Q: The target is a thermonuclease family protein from Propionivibrio, with this sequence: MSFRVFLKNLYCLIFSLAAGSAPAHADIVSGRVVAITDGNTLTLLDATNRRHKVRLAGIDAPELAQDFGQKARTNLSALAFNRQAVADCREFDRYQRELCLVTVSGKDIGLEQVRNGMAWLYPKFSVDQTPQARADYEQAEFQAKIRRFGLWNSKNPTPPWVWRHGLPEE

The starting binder is a nanobody, numbered sequentially along its chain: EVQLVESGGGLVQPGGSLRLSCTASGMTFSIYALGWYRQAPGNQRELAATISSNGLTIYADSVKGRFTISRDKNTVYLQMNSLKPEDTAVYYCHLREDDDDGELYDYWGQGTQVTVSS

Predicted starting complex, target first:
Amino acid sequence: MSFRVFLKNLYCLIFSLAAGSAPAHADIVSGRVVAITDGNTLTLLDATNRRHKVRLAGIDAPELAQDFGQKARTNLSALAFNRQAVADCREFDRYQRELCLVTVSGKDIGLEQVRNGMAWLYPKFSVDQTPQARADYEQAEFQAKIRRFGLWNSKNPTPPWVWRHGLPEE
Amino acid sequence: EVQLVESGGGLVQPGGSLRLSCTASGMTFSIYALGWYRQAPGNQRELAATISSNGLTIYADSVKGRFTISRDKNTVYLQMNSLKPEDTAVYYCHLREDDDDGELYDYWGQGTQVTVSS
């Protein structure tokens, strides 16, 4: 039996393999960012050549087809593409993408997307976000909105969850 | 109709204090932020201070530590201490209203003059 069987391995939980020093539920993925799908989705290539498609936890960026979607993707690419990243993944979404706190050179790139006005703060963040991290995201969004950074330079920006709901069925 | 009623401007000597107030009424939706922008002659209007409905604050670097923003329901106050000639401007109350879908509506007061001179 592998040592990983003694750790909590629920698909909705982040797993850690760090011996004796990390939460049993954290799943840490290290790798090079090899693709940027949109303003909050990227792909890591780990040391075993496995690809991990991850969604940045706590934010919601415009869809690619939505106004500002390409700018949000381009900004995420500037932050992360072809760089070494660490993803602290805590759960999966309904599309089997890992929901992760992703850092590049120690910088939380989900927070940077919010700070630059490239994404909304997700109103119901997962239970794994600390109160201080949530406060930092709230302040970053407030700063971006008030100072009209990025998408907030538009008068009536449509949230991605509203835009998705308005799409034609099929 | 949204109305913003400002008061508290005036003439003061350097090092003095003023307290601005602004009362918002006629809102259809919730207050997202209520605060103050200022405009000196020949300059663009700039943020001085603002406060969100849940108590987050933003101050311009030039006023941090000297100005204090506070809110009681629909009234915002700007306590301005240690005033400098550079603080001379028209101060505009600003309301950002937030509807349920995240649409942002901006409203401006008529402005109140603050003059700091010896």

A: Every structure described here, and every gain, loss or lack of change, is a computational estimate rather than a measurement.

Q: The first mutant is L56→G, in the binder's CDR2, where the leucine rests against the target's E138 and F142. What happens?

A: The predicted effect is strongly negative, and the starting design remains the incumbent, the best so far. No reliable binding pose emerges. Glycine has no side chain, so the likely cost is lost cover for the F142 ring, perhaps along with a looser loop.

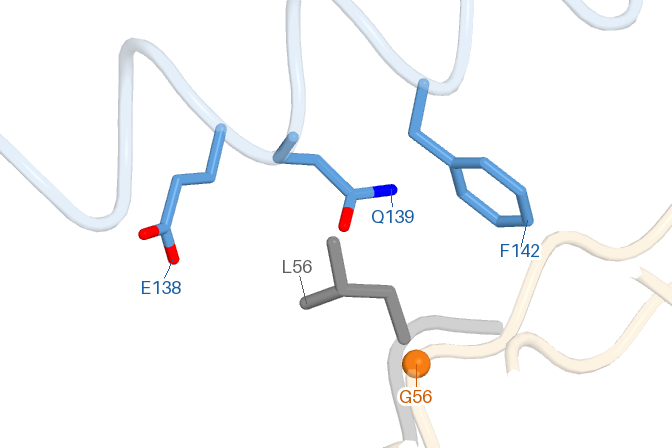
L56→G is overlaid on the earlier pose, with the old side chain gray, the new residue orange and target residues E138, Q139 and F142 blue. Here and below, any dashes link polar atoms that lie close in one sampled model; only those that persist from model to model count as bonds in the text.

Q: In CDR3, D101 only grazes the target's P159 and V162. What does D101→N do?

A: The modelled interface improves, and this mutant becomes the incumbent. N101 has no consistent contact with the target, so contacts do not explain the gain. Removing a charge near two nonpolar residues may help.

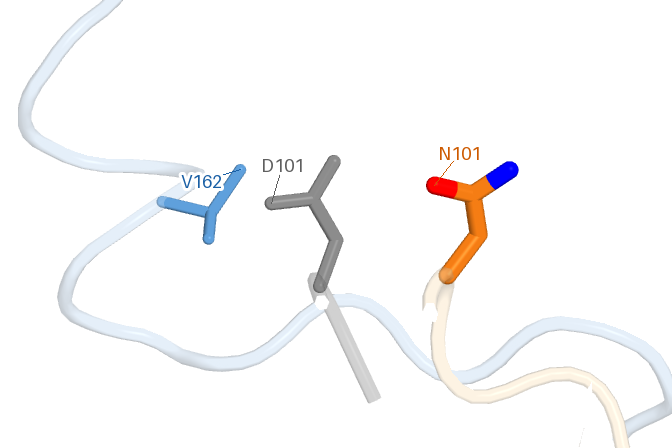
D101→N is shown with target residue V162.

Q: Binder S52 lies against the target's F142, and L104 in CDR3 brushes its R148. How does S52→R with L104→F fare?

A: The pair is predicted to destabilize the complex severely and is dropped. The binder can no longer be placed with confidence. Arginine may be too large for the space beside F142, though the phenylalanine could also be responsible.

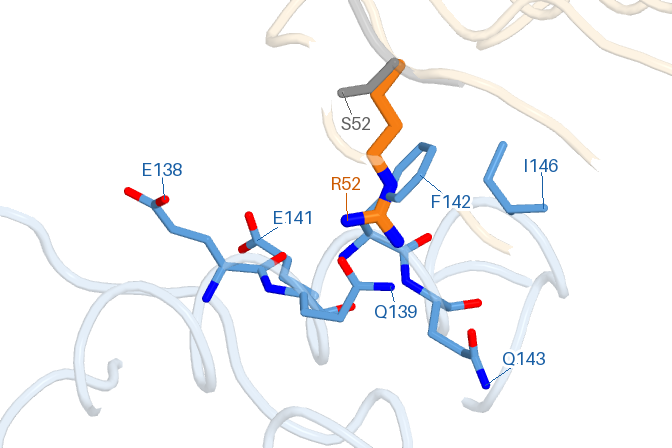
S52→R is overlaid on the earlier pose near target residues E138, F142 and I146.

Q: What about I58→F with R96→N? I58 in CDR2 contacts the target's F142, Q143 and I146. R96 in CDR3 hydrogen-bonds to the backbone of target K145 and sits near the similarly charged R148.

A: The modelled interface deteriorates sharply, so the incumbent stays. The pose shifts: F58 keeps Q143 and I146 but loses F142, N96 only skims I146 and R148, and binder T50 loses I146. The bulky ring may fit poorly against this helix, but the two effects cannot be separated.

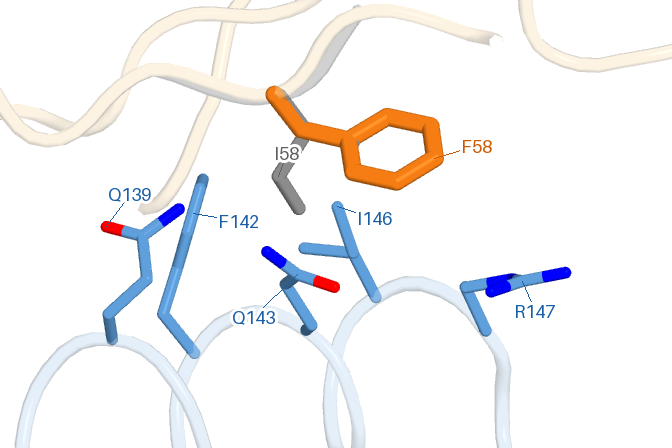
I58→F is shown with target residues F142, Q143 and I146.

Q: Suppose that same isoleucine changes by I58→L, together with Y105→F at a CDR3 position with no lasting target contact?

A: The predicted effect is about neutral, and neither is adopted. L58 touches the same target residues as isoleucine, F105 stays unengaged, and binder A33 loses its contact with target F142. The two aliphatic side chains appear to fill the site similarly.

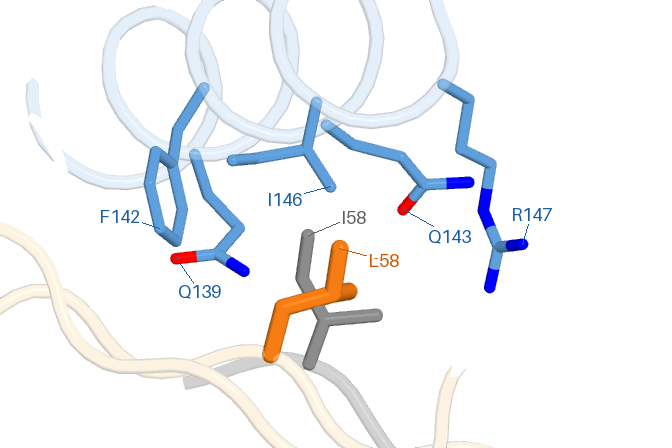
I58→L is shown beside target residues F142, Q143 and I146.

Q: Binder L56 covers the target's E138 and F142, while D106 in CDR3 forms a salt bridge with its R148. What comes of L56→N with D106→N?

A: This mutant is expected to reduce affinity greatly and is set aside. It has no dependable pose. One substitution puts a polar amide by an aromatic ring and the other removes the charge that pairs with R148, so either could do the damage.

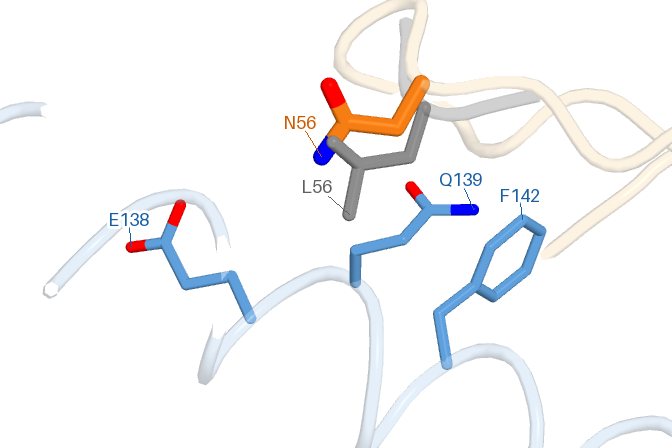
L56→N is overlaid on the earlier pose near target residues E138, Q139 and F142.

Q: Now I58→L comes with R96→L. The isoleucine meets the target's F142, Q143 and I146, and the arginine bonds to its K145 backbone close to R148. What is the result?

A: The pair is predicted to stabilize the complex and is carried forward. L58 keeps the isoleucine's contacts, and L96 lightly touches target K145, I146 and R148. Binder L104 gains contact with K145, while A33 loses F142. Relief of repulsion from R148 plausibly outweighs the lost hydrogen bond. Asparagine also removes that charge, but its partner F58 may mask any benefit.

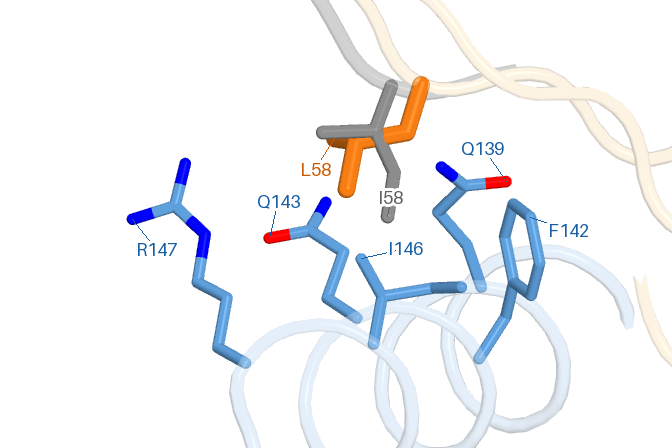
I58→L is shown among target residues F142, Q143 and I146.

Q: Y32 in CDR1 leans on the target's F142 and K145, and binder L96 has only those light contacts. What follows from Y32→L with L96→I?

A: Expected affinity is essentially unchanged, and the incumbent holds. L32 keeps K145 but loses F142, I96 settles against target I146, and binder A33 regains F142. The gains and losses in packing may cancel.

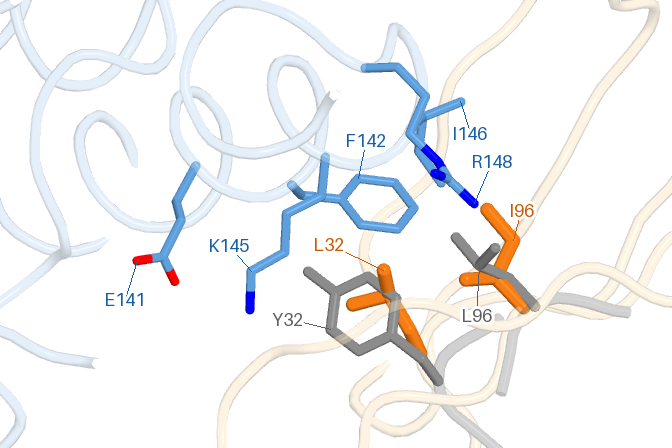
Y32→L and L96→I are shown with target residues F142, K145, I146 and R148.

Q: And S52→T with L58→E? The serine touches target F142, and the leucine touches F142, Q143 and I146.

A: The predicted effect is negative and large, so both are discarded. T52 still meets F142. E58 keeps F142 and Q143, adding a hydrogen bond to Q143 and a salt bridge to target R147, but it loses I146. The new polar bonds may not repay the cost of putting a charge in a hydrophobic patch, although threonine's extra methyl could also contribute.

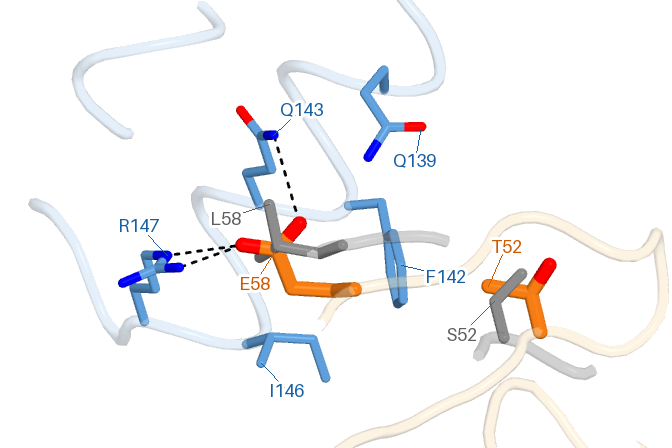
L58→E and S52→T are shown with target residues F142, Q143, I146 and R147.

Q: What does the reversal L58→I do alone, at that same site on the target's F142, Q143 and I146?

A: The modelled interface is about as good as before, and leucine stays. I58 makes the same contacts, and binder A33 regains F142. Since the reversal costs nothing evident, the earlier gain from I58→L with R96→L appears to belong to R96→L.

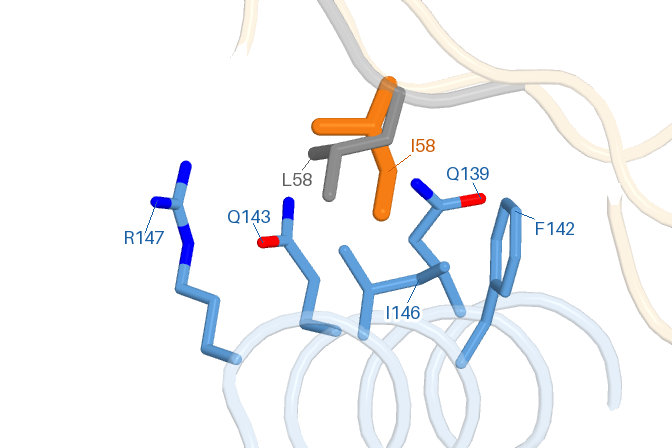
L58→I is shown with target residues F142, Q143 and I146.

Q: Binder L104 now rests on the target's K145 and R148, with a backbone hydrogen bond to R148, while Y105 has no regular partner. How about L104→W with Y105→N?

A: Predicted stability hardly moves, and the incumbent is retained. W104 lies against target K145, W152 and P157 but gives up R148, and N105 remains free. The salt bridge from binder D98 to K145 also disappears. The larger ring seems to trade one set of contacts for another of similar worth.

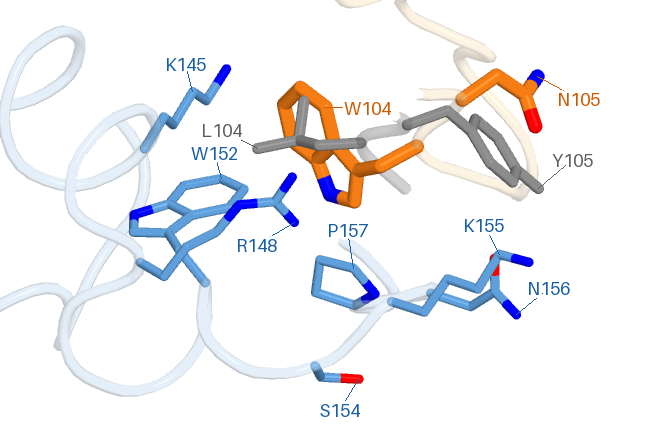
L104→W and Y105→N are shown with target residues K145, R148, W152 and P157.

Q: Another mutant pairs L58→I, on the target's F142, Q143 and I146, with E103→D in CDR3, where glutamate lies along the target loop at K155 and N156. Where does that leave things?

A: The predicted effect is roughly neutral, so neither is kept. I58 preserves the helix contacts, and binder A33 regains F142. The shorter D103 reaches only N156, which suggests that touching K155 matters little here.

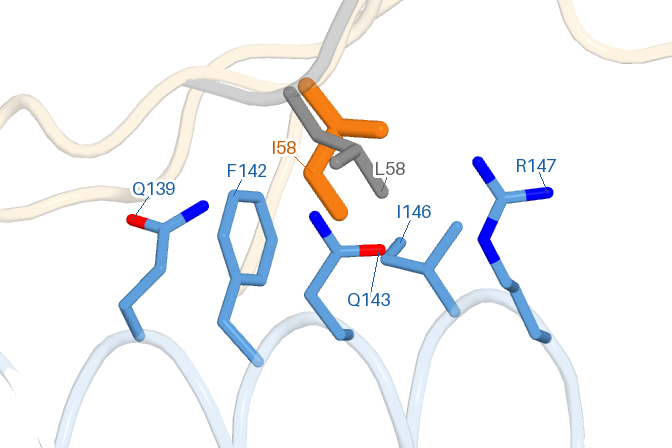
L58→I is shown next to target residues F142, Q143 and I146.

Q: S53 in CDR2 has no persistent target contact, and D98 in CDR3 has that salt bridge to target K145. What happens with S53→T and D98→S?

A: Together they are expected to enhance affinity, and the mutant becomes the incumbent. Neither new residue holds on to the target, but binder N101 gains a backbone-to-backbone hydrogen bond with target T158. CDR3 may settle better against the target loop despite losing the salt bridge. Neither substitution can be credited alone.

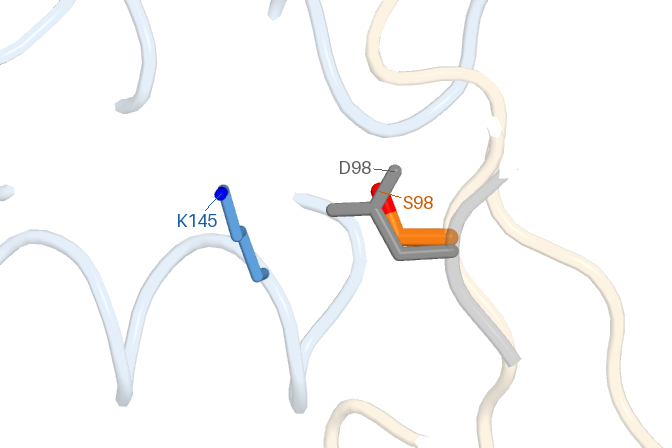
D98→S is shown with target residue K145.

Q: Binder L56 still sits on the target's E138 and F142, and G102 in CDR3 just reaches its W120, W152 and P157. What of L56→I with G102→S?

A: The modelled interface deteriorates, and the pair is dropped. I56 adds target Q139 to the leucine's contacts, S102 presses on W152, and binder A33 regains F142, yet the bond from N101 to target T158 is lost. Glycine may permit a loop shape that this bond needs, though the branched isoleucine may share the blame.

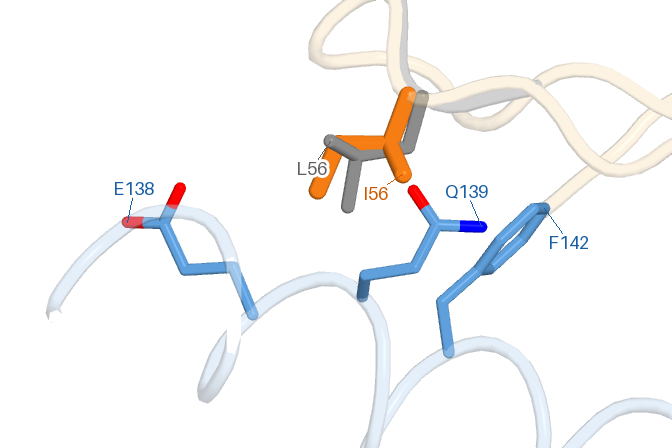
L56→I is shown with target residues E138, Q139 and F142.

Q: How does L56→G behave on this incumbent, again removing the side chain that meets target E138 and F142?

A: It is predicted to destabilize the complex, less severely than in the starting design, and leucine remains. A pose survives, with G56 faintly touching target Q139 and F142, and binder A33 contacting F142. The interface elsewhere may now cushion the loss of leucine's packing.

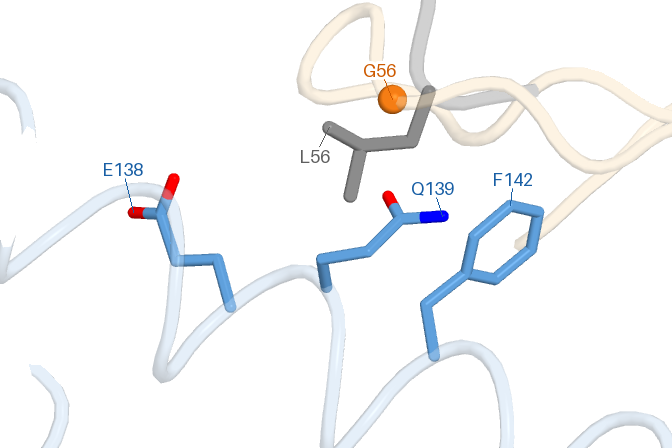
L56→G is shown with target residues E138, Q139 and F142.

Q: Consider S52→W with E103→S. The serine adjoins target F142, while the glutamate contacts target K155 and N156 and hydrogen-bonds to the N156 backbone. What is predicted?

A: The predicted effect is heavily negative, leaving the incumbent in place. No convincing pose is found. Tryptophan may crowd F142, as suspected for arginine at this position, but losing the glutamate's hold on the loop could matter too.

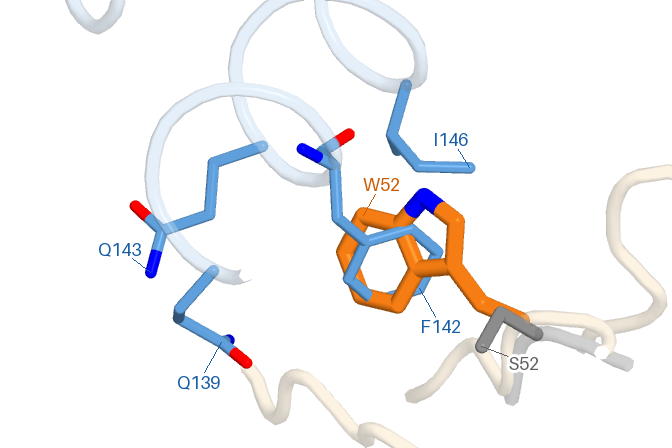
S52→W is overlaid on the earlier pose near target residues Q139, F142, Q143 and I146.

Q: In the incumbent, L58 nestles against the target's Q143 and I146. What does L58→R do?

A: It is expected to reduce affinity drastically and is not kept. The binder has no trustworthy placement. A long, positively charged side chain probably suits I146 poorly and may be repelled by the target's nearby R147.

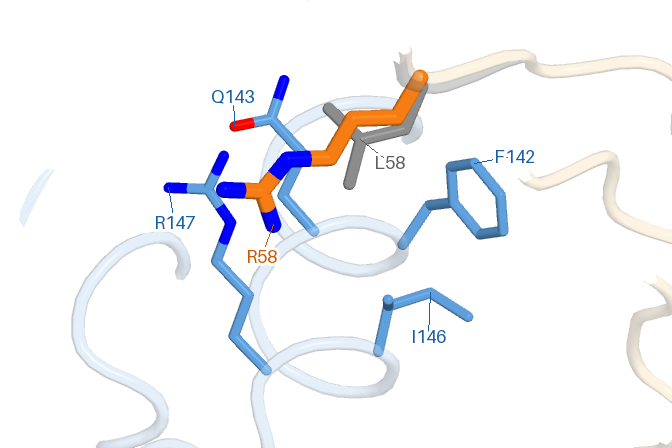
L58→R is overlaid on the earlier pose near target residues F142, Q143, I146 and R147.

Q: And L58→Y at that site, combined with G102→A, where the glycine grazes the target's W120, W152 and P157?

A: The modelled interface deteriorates greatly, and the incumbent stands. The pose is too uncertain to assign contacts. Tyrosine may be too bulky, echoing phenylalanine at 58, and alanine may restrict the CDR3 backbone, but their shares are unknown.

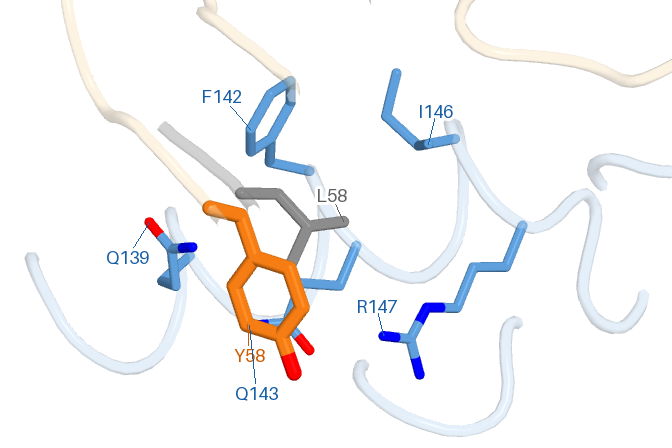
L58→Y is overlaid on the earlier pose near target residues F142, Q143, I146 and R147.

Q: Which design is best overall?

A: It is the incumbent carrying S53→T, I58→L, R96→L, D98→S and D101→N. Together these are predicted to stabilize the complex greatly relative to the start, and the interface is modelled with confidence. Its sequence is: EVQLVESGGGLVQPGGSLRLSCTASGMTFSIYALGWYRQAPGNQRELAATISTNGLTLYADSVKGRFTISRDKNTVYLQMNSLKPEDTAVYYCHLLESDDNGELYDYWGQGTQVTVSS

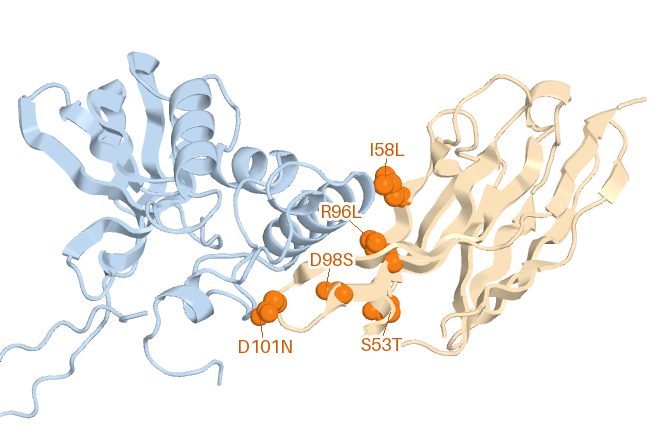
The final complex is shown with the target pale blue, the binder pale orange and the side chains that differ from the start as orange spheres.

Q: What does this target want from a binder?

A: The predictions favor snug packing around the target's helical F142 and I146, supplied by binder Y32, T50, S52, L56 and L58, with the T57 backbone bonding to target Q139. They favor leucine at 56, leucine or isoleucine at 58, and probably a small residue at 52. Near target R148, they prefer an aliphatic residue to arginine at binder position 96, and the best design keeps the D106 salt bridge and a hydrophobic side chain at 104. Along the target loop from K155 to T158, that design uses hydrogen bonds from binder N101 and E103, with glycine between them.

The predictions argue against glycine at 56 and arginine at 58. More tentatively, because these substitutions come in pairs, they disfavor glutamate or an aromatic ring at 58, enlarging 52 and replacing G102. An extra salt bridge is no guarantee of a predicted gain, especially where it displaces hydrophobic packing.